Nanobody design against a Bacteroidota HTH HARE-type domain-containing protein

The target is an HTH HARE-type domain-containing protein from Bacteroidota, possibly one domain of it: MVEKREYVKRLGVFLHQNGTTMSITELADHLKRNHFKTDSGADYEGGRGTYGFISTTYDWLVAQGQQAEADSVAKAFTKPDGSYAY

The starting nanobody, numbered sequentially and not by an antibody scheme, is: QVQLVESGGGSVQAGGSLRLSCAASGSISSDYSLGWYRQAPGKQRELVAAISDLGFTLYADFVKGRFTISRDNAKNTVYLQMNSLKPEDTAVYYCKAASLLLRPGRPVPQYWGQGTQVTVSS

Structure prediction before any mutation:
């Protein structure tokens, strides 16, 4: 099992490279199905912790010098209104 | 350097099935995504299906439920099983490999096959 931020990085790059997005609800369900937990040990639920996780992943990637991956993550996930979740 | 060779294209009647294969030669690492795009005459190349290094799959809306993408990492091969084919699926189908390891200010390494013709008759 890859670390959860690395997982979302790879998913975000993949989505962006293929010109598509994933909703926050889909991301939360996907994380749950793959047994990823919030830092408090809870499941991700539609919106629970998921906005914060996208932001935390973005910041982590920038700190790693991976700006292009961070930008891909920022453009891969959407809110219910269709705008980017980051 | 990566070379991609498609096979399995051909002519089929509507409702039929084809299985496309794309073998990658050269150094394709586990951090490449693989996919299929298609281009009909006079149209832009469009995504059909893609599969990530972690096995996550994407399908274009028009093919969901009829096509299945899979990969065999031991053979460096990606497959597209196409069922319930329609005349509007007629196109050249291209295999694509793209690196998921990005570099600041640099183009993403990506490779395309030469394409394989799929023709679906009514």
């Amino acid at each position: 099992m890859v670390e959860k931020r690395e997982y979302v990085k790879r998913l975000g790059v993949f989505l962006h490279q293929n010109g598509t997005t994933m909703s926050i609800t889909e991301l939360a369900d996907h994380l749950k199905r793959n047994h990823f937990k919030t830092d408090s040990g809870a499941d991700y639920e539609g919106g629970r912790g998921t906005y914060g996780f996208i932001s935390t992943t973005y910041d982590w990637l920038v700190a790693q010098g991976q700006q292009a991956e961070a930008d891909s993550v920022a453009k891969a996930f959407t809110k219910p209104d269709g705008s980017y979740a980051y | 350097q990566v070379q991609l060779v498609e096979s399995g294209g051909g002519s089929v009647q509507a409702g039929g099935s084809l299985r496309l294969s794309c073998a990658a030669s050269g150094s394709i690492s586990s951090d490449y995504s693989l996919g299929w795009y298609r281009q009909a005459p006079g149209k832009q190349r469009e995504l059909v299906a893609a599969i990530s290094d972690l096995g996550f799959t994407l399908y274009a809306d028009f093919v969901k439920g009829r096509f299945t993408i899979s990969r065999d990492n031991a053979k460096n091969t990606v497959y597209l099983q196409m069922n319930s084919l329609k005349p509007e699926d007629t196109a050249v189908y291209y295999c694509k490999a793209a690196s998921l390891l990005l570099r600041p200010g640099r183009p993403v390494p990506q490779y395309w096959g030469q394409g394989t013709q799929v023709t679906v008759s009514s």

Every structure and effect described here is predicted, and none rests on a binding measurement.

The first mutant makes L54I, F56R and L101F in the starting design, the initial template, and comes out far behind in the prediction. In the template's CDR2, L54 lies against target Y7 and R10, and F56 against target L11, F14, M22 and H30, while L101 in CDR3 only grazes target E69. The mutant cannot be placed reliably. A charged arginine on that largely hydrophobic patch is a plausible cause, though the three changes are not separated.

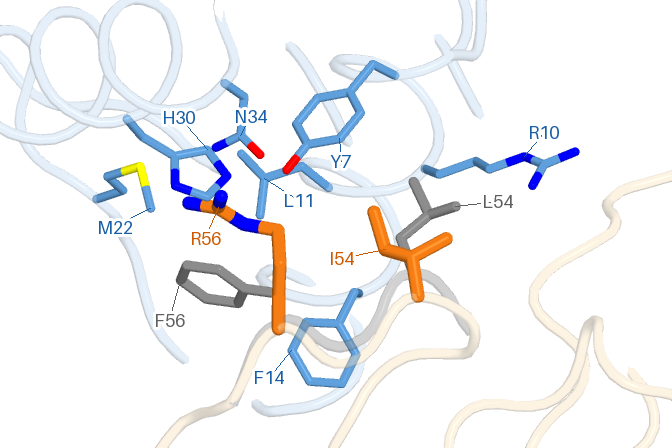
F56R and L54I are overlaid on the template pose near target Y7, R10, L11 and F14, with old side chains gray, new ones orange and target residues blue. Dashes in these pictures mark polar contacts in a single prediction; the discussion ignores those that don't recur across predictions.

A50F with L102Y gives a large predicted loss. Binder A50 normally rests on target F14, and binder L102 meets target V13, A68 and E69. Both become bulky aromatics, so crowding may be responsible, but there is no dependable model of the complex to show where.

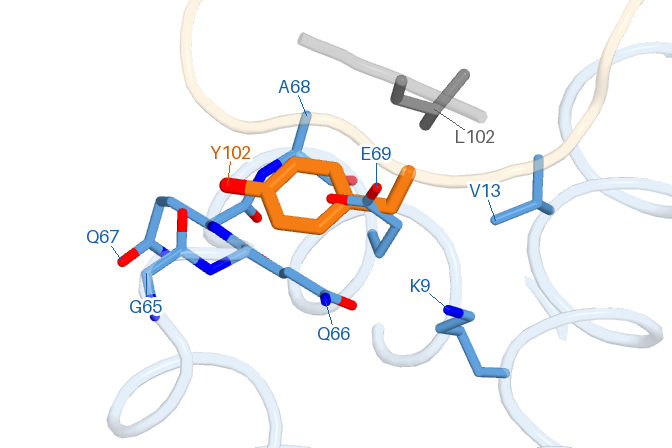
L102Y is laid onto the template pose beside target V13, A68 and E69.

Changing three consecutive CDR2 residues, S52R, D53P and L54K, is expected to make a much weaker binder. In the template, S52 touches target F14, D53 forms a salt bridge with target R10, and L54 leans on target Y7 and R10. No convincing binding mode emerges. Removing an acid and adding positive charges near that arginine could be repulsive, and proline may also distort the loop.

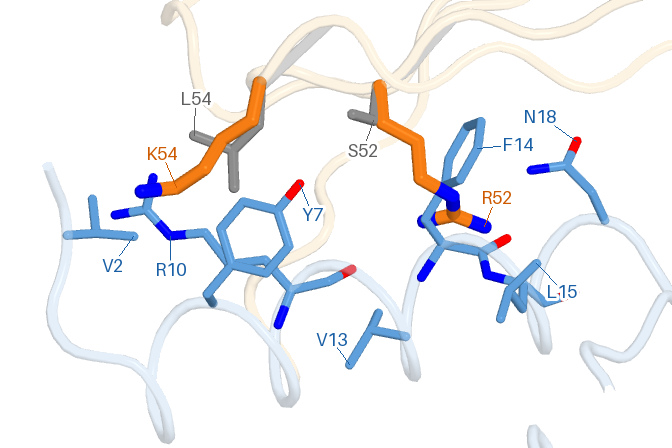
S52R and L54K are superimposed on the template pose near target Y7, R10 and F14.

L100R, P104Q and V108I together leave the prediction about level, so the template stays. Binder position 100 trades hydrophobic contact with target V13 and F14 for a salt bridge to target E6, but also lies against the like-charged target R10. Binder K96 gains a hydrogen bond to the backbone of target Q17, while the backbone of binder L102 loses one to target E69. These effects may cancel, and the other two changed residues remain peripheral.

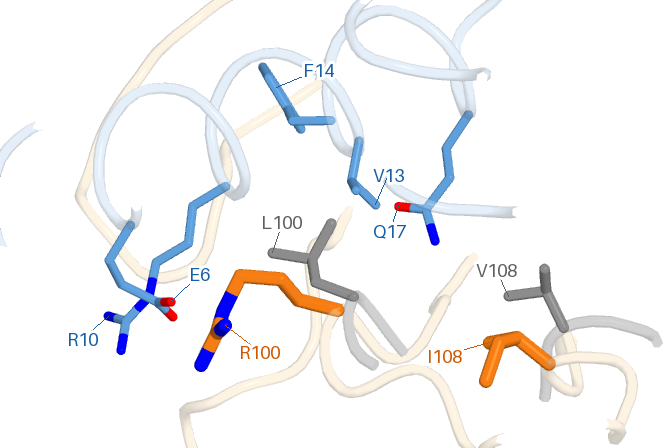
L100R and V108I appear with target E6, R10, V13, F14 and Q17.

L58E alone is a predicted loss. The binder's leucine covers target F14, L15, N18 and T20. Glutamate keeps all of these except N18, which also loses its hydrogen bond from binder framework residue Y37. A carboxylate probably pays to shed water on this partly hydrophobic surface, with no salt bridge in return.

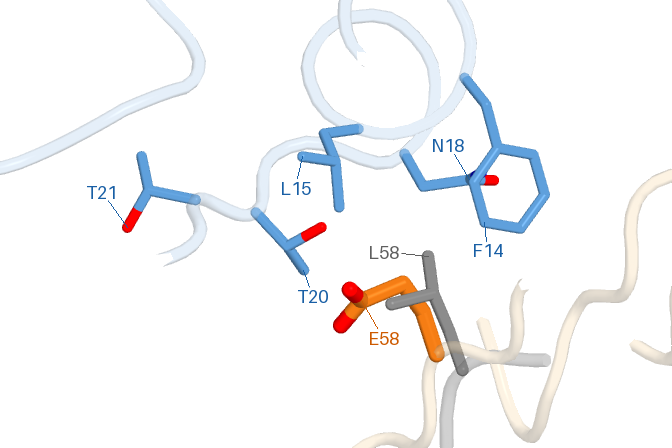
L58E is shown among target F14, L15, N18 and T20.

The mutant with L54M and L58V comes out ahead in the prediction and becomes the template. Binder M54 keeps the contacts with target Y7 and R10, whereas V58 now reaches only target F14, and the backbone hydrogen bond from binder L102 to target E69 disappears. Fewer contacts do not explain a gain. Flexible methionine or compact valine may fit more comfortably, but neither can be credited alone.

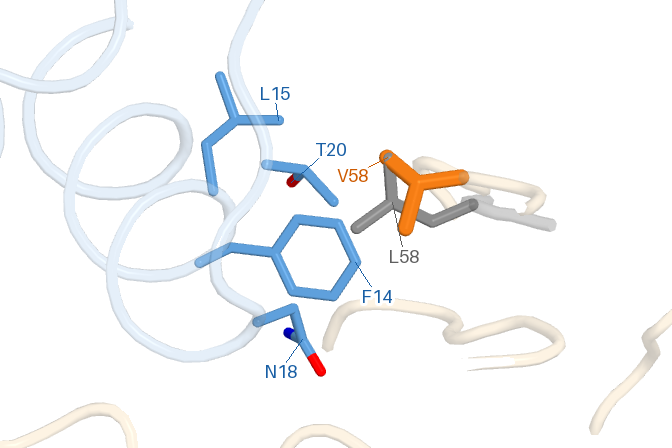
L58V is shown with target F14, L15, N18 and T20.

M54Y plus L100Y makes no appreciable predicted difference and is not kept. Binder Y54 still lies on target Y7 and R10, and binder Y100 adds target R10 to the leucine's contacts with V13 and F14. Both sites seem to have room for a ring, with no net benefit from the pair.

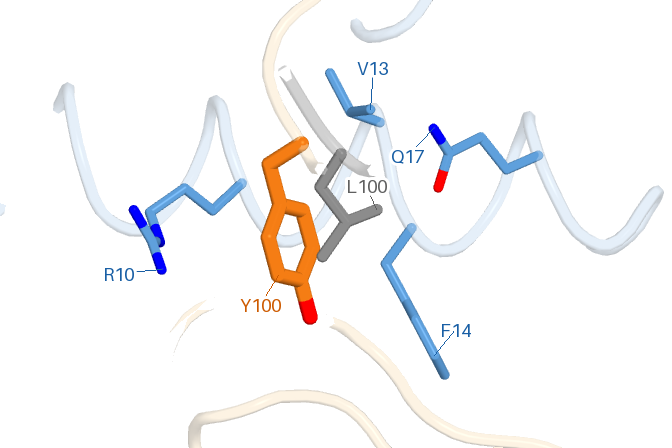
L100Y sits near target R10, V13, F14 and Q17.

With S33R and F56Y, the design falls far behind in the prediction. The template's small S33, in CDR1, sits against target F14, and its F56 contacts target L11, F14 and H30. The mutant's placement is uncertain. A long, charged arginine where serine meets an aromatic ring is the more drastic substitution and the likelier cause.

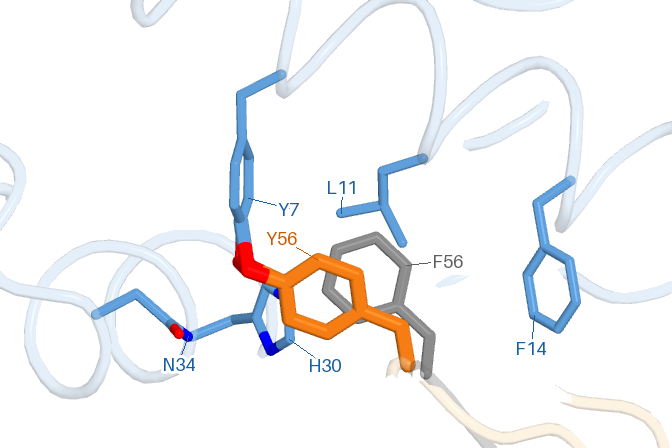
F56Y is drawn with target Y7, L11, F14 and H30.

A50L and A98S are together expected to weaken binding. Binder L50 keeps the alanine's contact with target F14 and extends to target N18, which loses its hydrogen bond with binder Y37. Binder position 98 only brushes target Q17 before and after. This suggests that the larger residue at 50 disturbs a close fit.

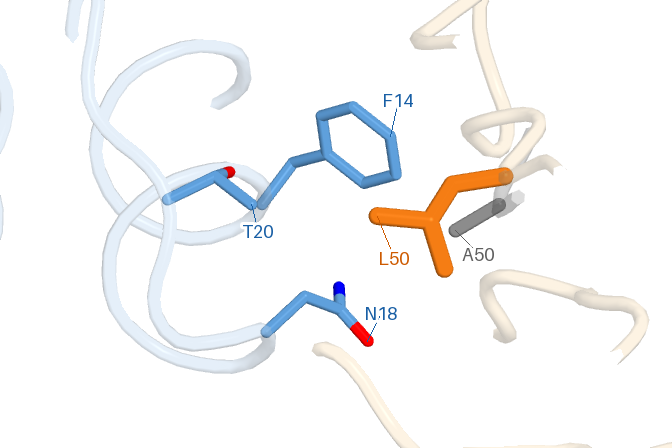
A50L appears beside target F14, N18 and T20.

Pairing F56Y with A98R gives a predicted tie, and the template is retained. Binder Y56 preserves the phenylalanine's contacts and adds target M22, binder R98 settles against target Q17, and binder M54 reaches target V2. Against that, binder Y37 loses its hydrogen bond to target N18. Tyrosine is tolerated here, which strengthens the suspicion that S33R caused the earlier large loss.

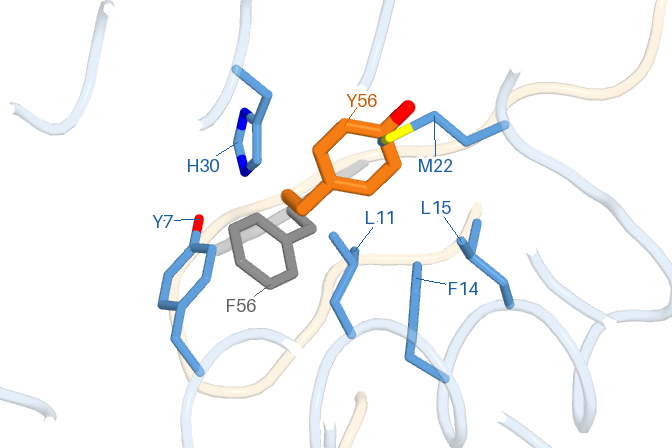
F56Y is shown against target L11, F14, M22 and H30.

L100Q by itself is neutral in the prediction and is not carried forward. The glutamine gives up target V13, stays on target F14 and forms a hydrogen bond to the backbone of target R10. A polar contact can apparently stand in for some of the leucine's hydrophobic packing.

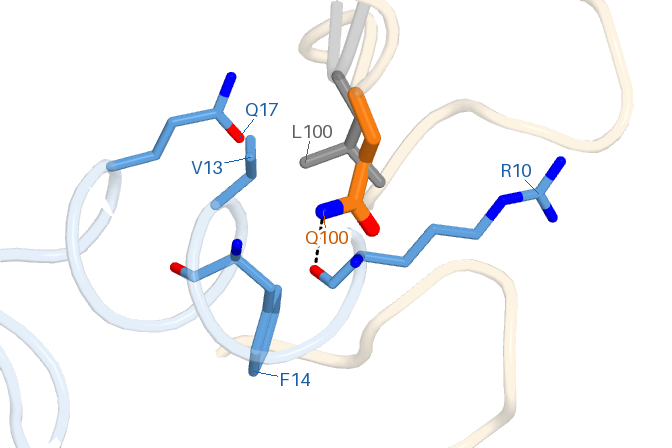
L100Q is drawn near target R10, V13, F14 and Q17.

F56M combined with L100F brings a predicted loss. Binder M56 holds on to target L11 and F14 but exchanges H30 for Y7, and binder F100 keeps target V13 while leaving F14. A new hydrogen bond from binder K96 to the backbone of target Q17 does not make up the difference. Since position 100 has accepted varied residues, the missing ring at 56 is the stronger suspect.

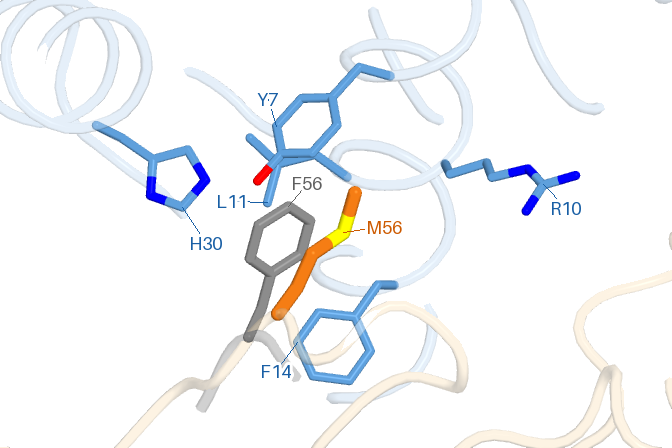
F56M appears with target Y7, L11, F14 and H30.

The mutant carrying S33R, L100P and L102F is expected to be a far weaker binder. The replaced residues together cover target V13, F14, A68 and E69, and no trustworthy arrangement is found after the changes. Arginine at 33 again accompanies a large loss, although proline could reshape CDR3 and phenylalanine could overfill the site at 102.

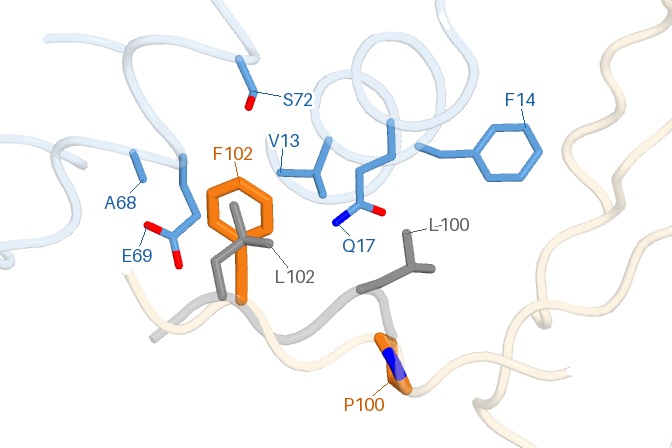
L102F and L100P are shown near target V13, F14, A68 and E69.

For A50L, S99W and L102Y, the result is a large predicted loss. In the template, A50 touches target F14, the backbone of S99 is hydrogen-bonded to target Q17, and L102 fits against target V13, A68 and E69. The mutant has no reliable pose from which to read new contacts. Each change adds bulk, so the surfaces may no longer close together.

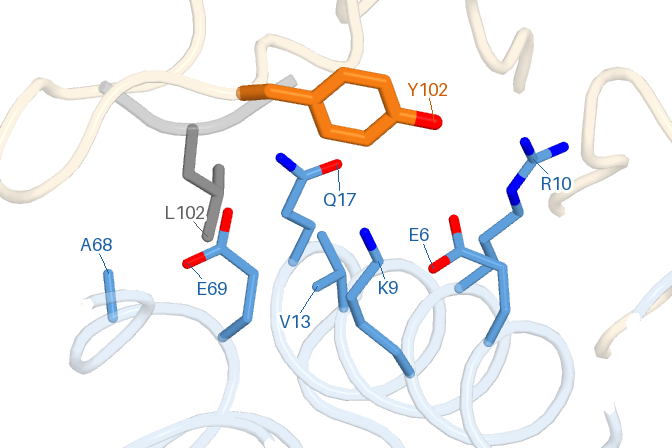
L102Y is placed on the template pose near target V13, A68 and E69.

D31N, in CDR1, yields a predicted gain and joins M54 and V58 in the template. Neither aspartate nor asparagine makes a lasting contact with the target, so the contacts offer no explanation. Removing the charge might influence the loop's conformation, but that is conjecture.

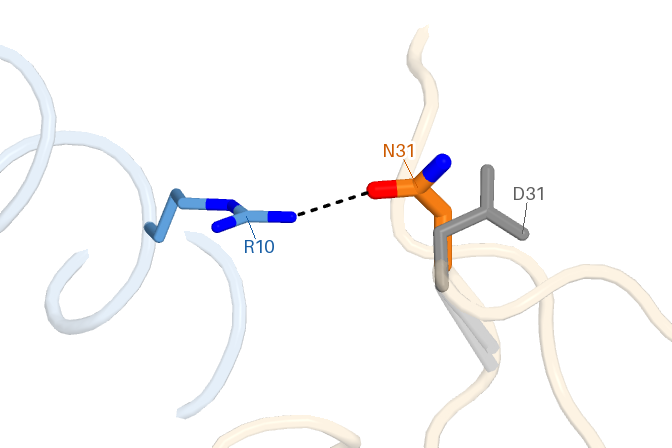
D31N is shown with target R10.

On its own, F56L comes out behind in the prediction. Leucine still meets target L11 and F14 but no longer reaches target H30. Because the change is isolated, it gives the clearest sign that hydrophobicity alone is insufficient here, and that a broad aromatic ring probably spans the patch better.

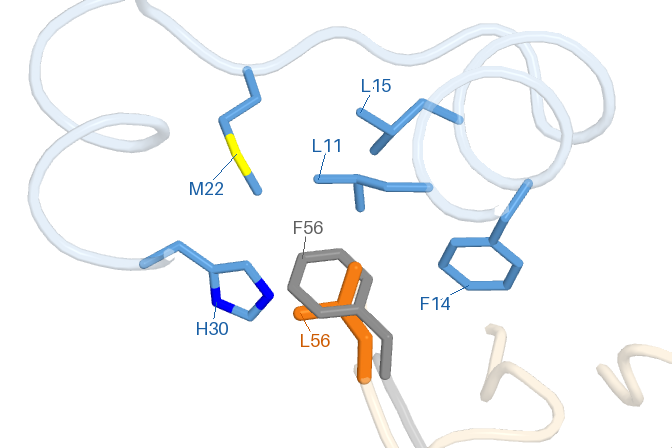
F56L is drawn beside target L11, F14, M22 and H30.

S52N, F56L and K96R together also give a weaker predicted binder. Binder N52 stays on target F14, while binder L56 touches target L11 and H30 but loses F14. Binder R96 gains a hydrogen bond to the backbone of target Q17, and binder L47 picks up target N18. Leucine again covers only part of the ring's footprint, and the additions appear not to compensate.

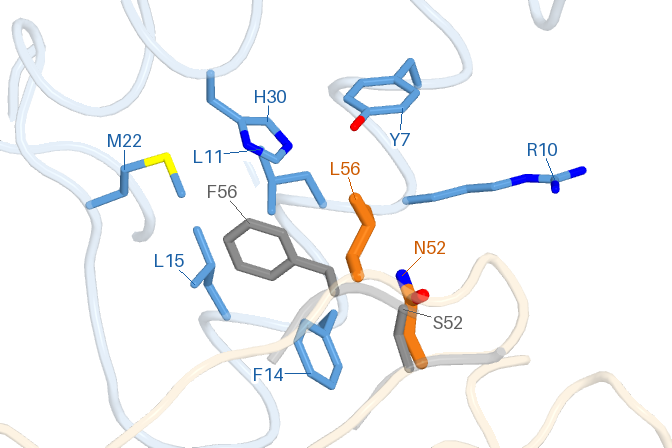
F56L and S52N appear with target R10, L11, F14 and H30.

The combination of S30K, A98W and L100Q comes out ahead in the prediction, and all three changes are kept. Binder W98 forms a hydrogen bond to target Q17, which alanine scarcely reached. Binder Q100 only skims target R10, V13, F14 and Q17, and binder position 30 makes no persistent contact as serine or lysine. With L100Q neutral earlier, the tryptophan is an attractive explanation, but no mutant isolates it.

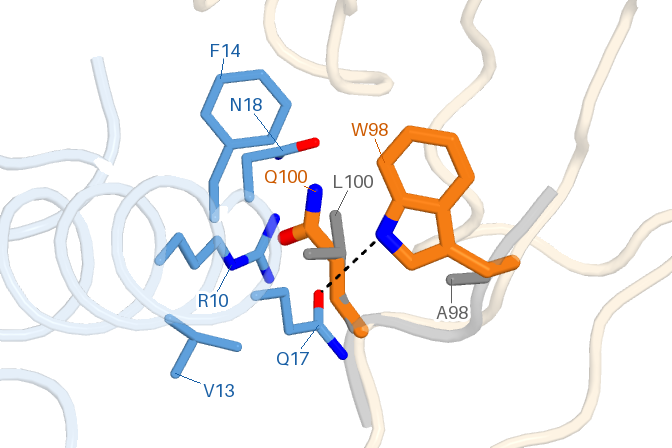
L100Q and A98W are shown near target V13, F14, Q17 and N18.

The best design overall carries S30K, D31N, L54M, L58V, A98W and L100Q. It comes out far ahead of the starting nanobody in the prediction, though its modelled interface is only moderately confident.

Its sequence is: QVQLVESGGGSVQAGGSLRLSCAASGSISKNYSLGWYRQAPGKQRELVAAISDMGFTVYADFVKGRFTISRDNAKNTVYLQMNSLKPEDTAVYYCKAWSQLLRPGRPVPQYWGQGTQVTVSS

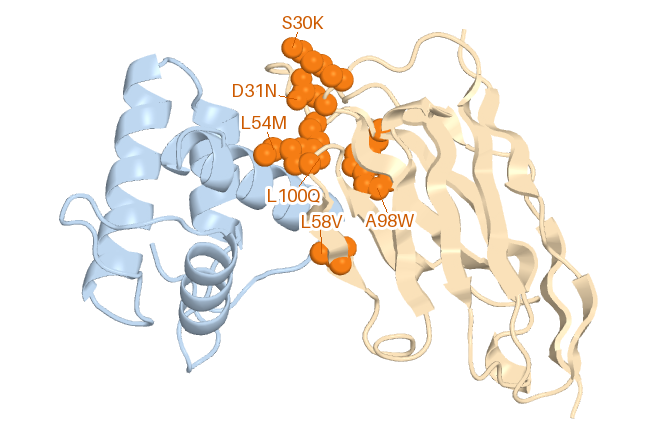
The whole final complex has the target in pale blue and the binder in pale orange, with side chains that differ from the start as orange spheres.

The predictions favor a binder built around target F14 and the helix that carries it. Binder S33, A50 and S52 lie against that ring and appear best left small. Binder position 56 favors an aromatic residue, with phenylalanine spanning target Y7, R10, L11, F14 and H30 in the final model and tyrosine tolerated in one pairing. On either side, the preference is for uncharged, hydrophobic side chains: methionine at 54 against target Y7 and R10, and valine at 58 against target F14, N18 and T20.

In CDR3, the favored arrangement has W98 and the backbone of S99 hydrogen-bonding to target Q17, with L102 against target V13, A68 and E69. Binder position 100 is comparatively permissive, and asparagine is preferred to aspartate at 31 for reasons the contacts do not reveal. The predictions argue most directly against glutamate at 58 and leucine at 56. On the weaker evidence of combined changes, they also disfavor arginine at 33, larger residues at 50, aromatics at 102, and added positive charge or proline in the contacting stretch of CDR2.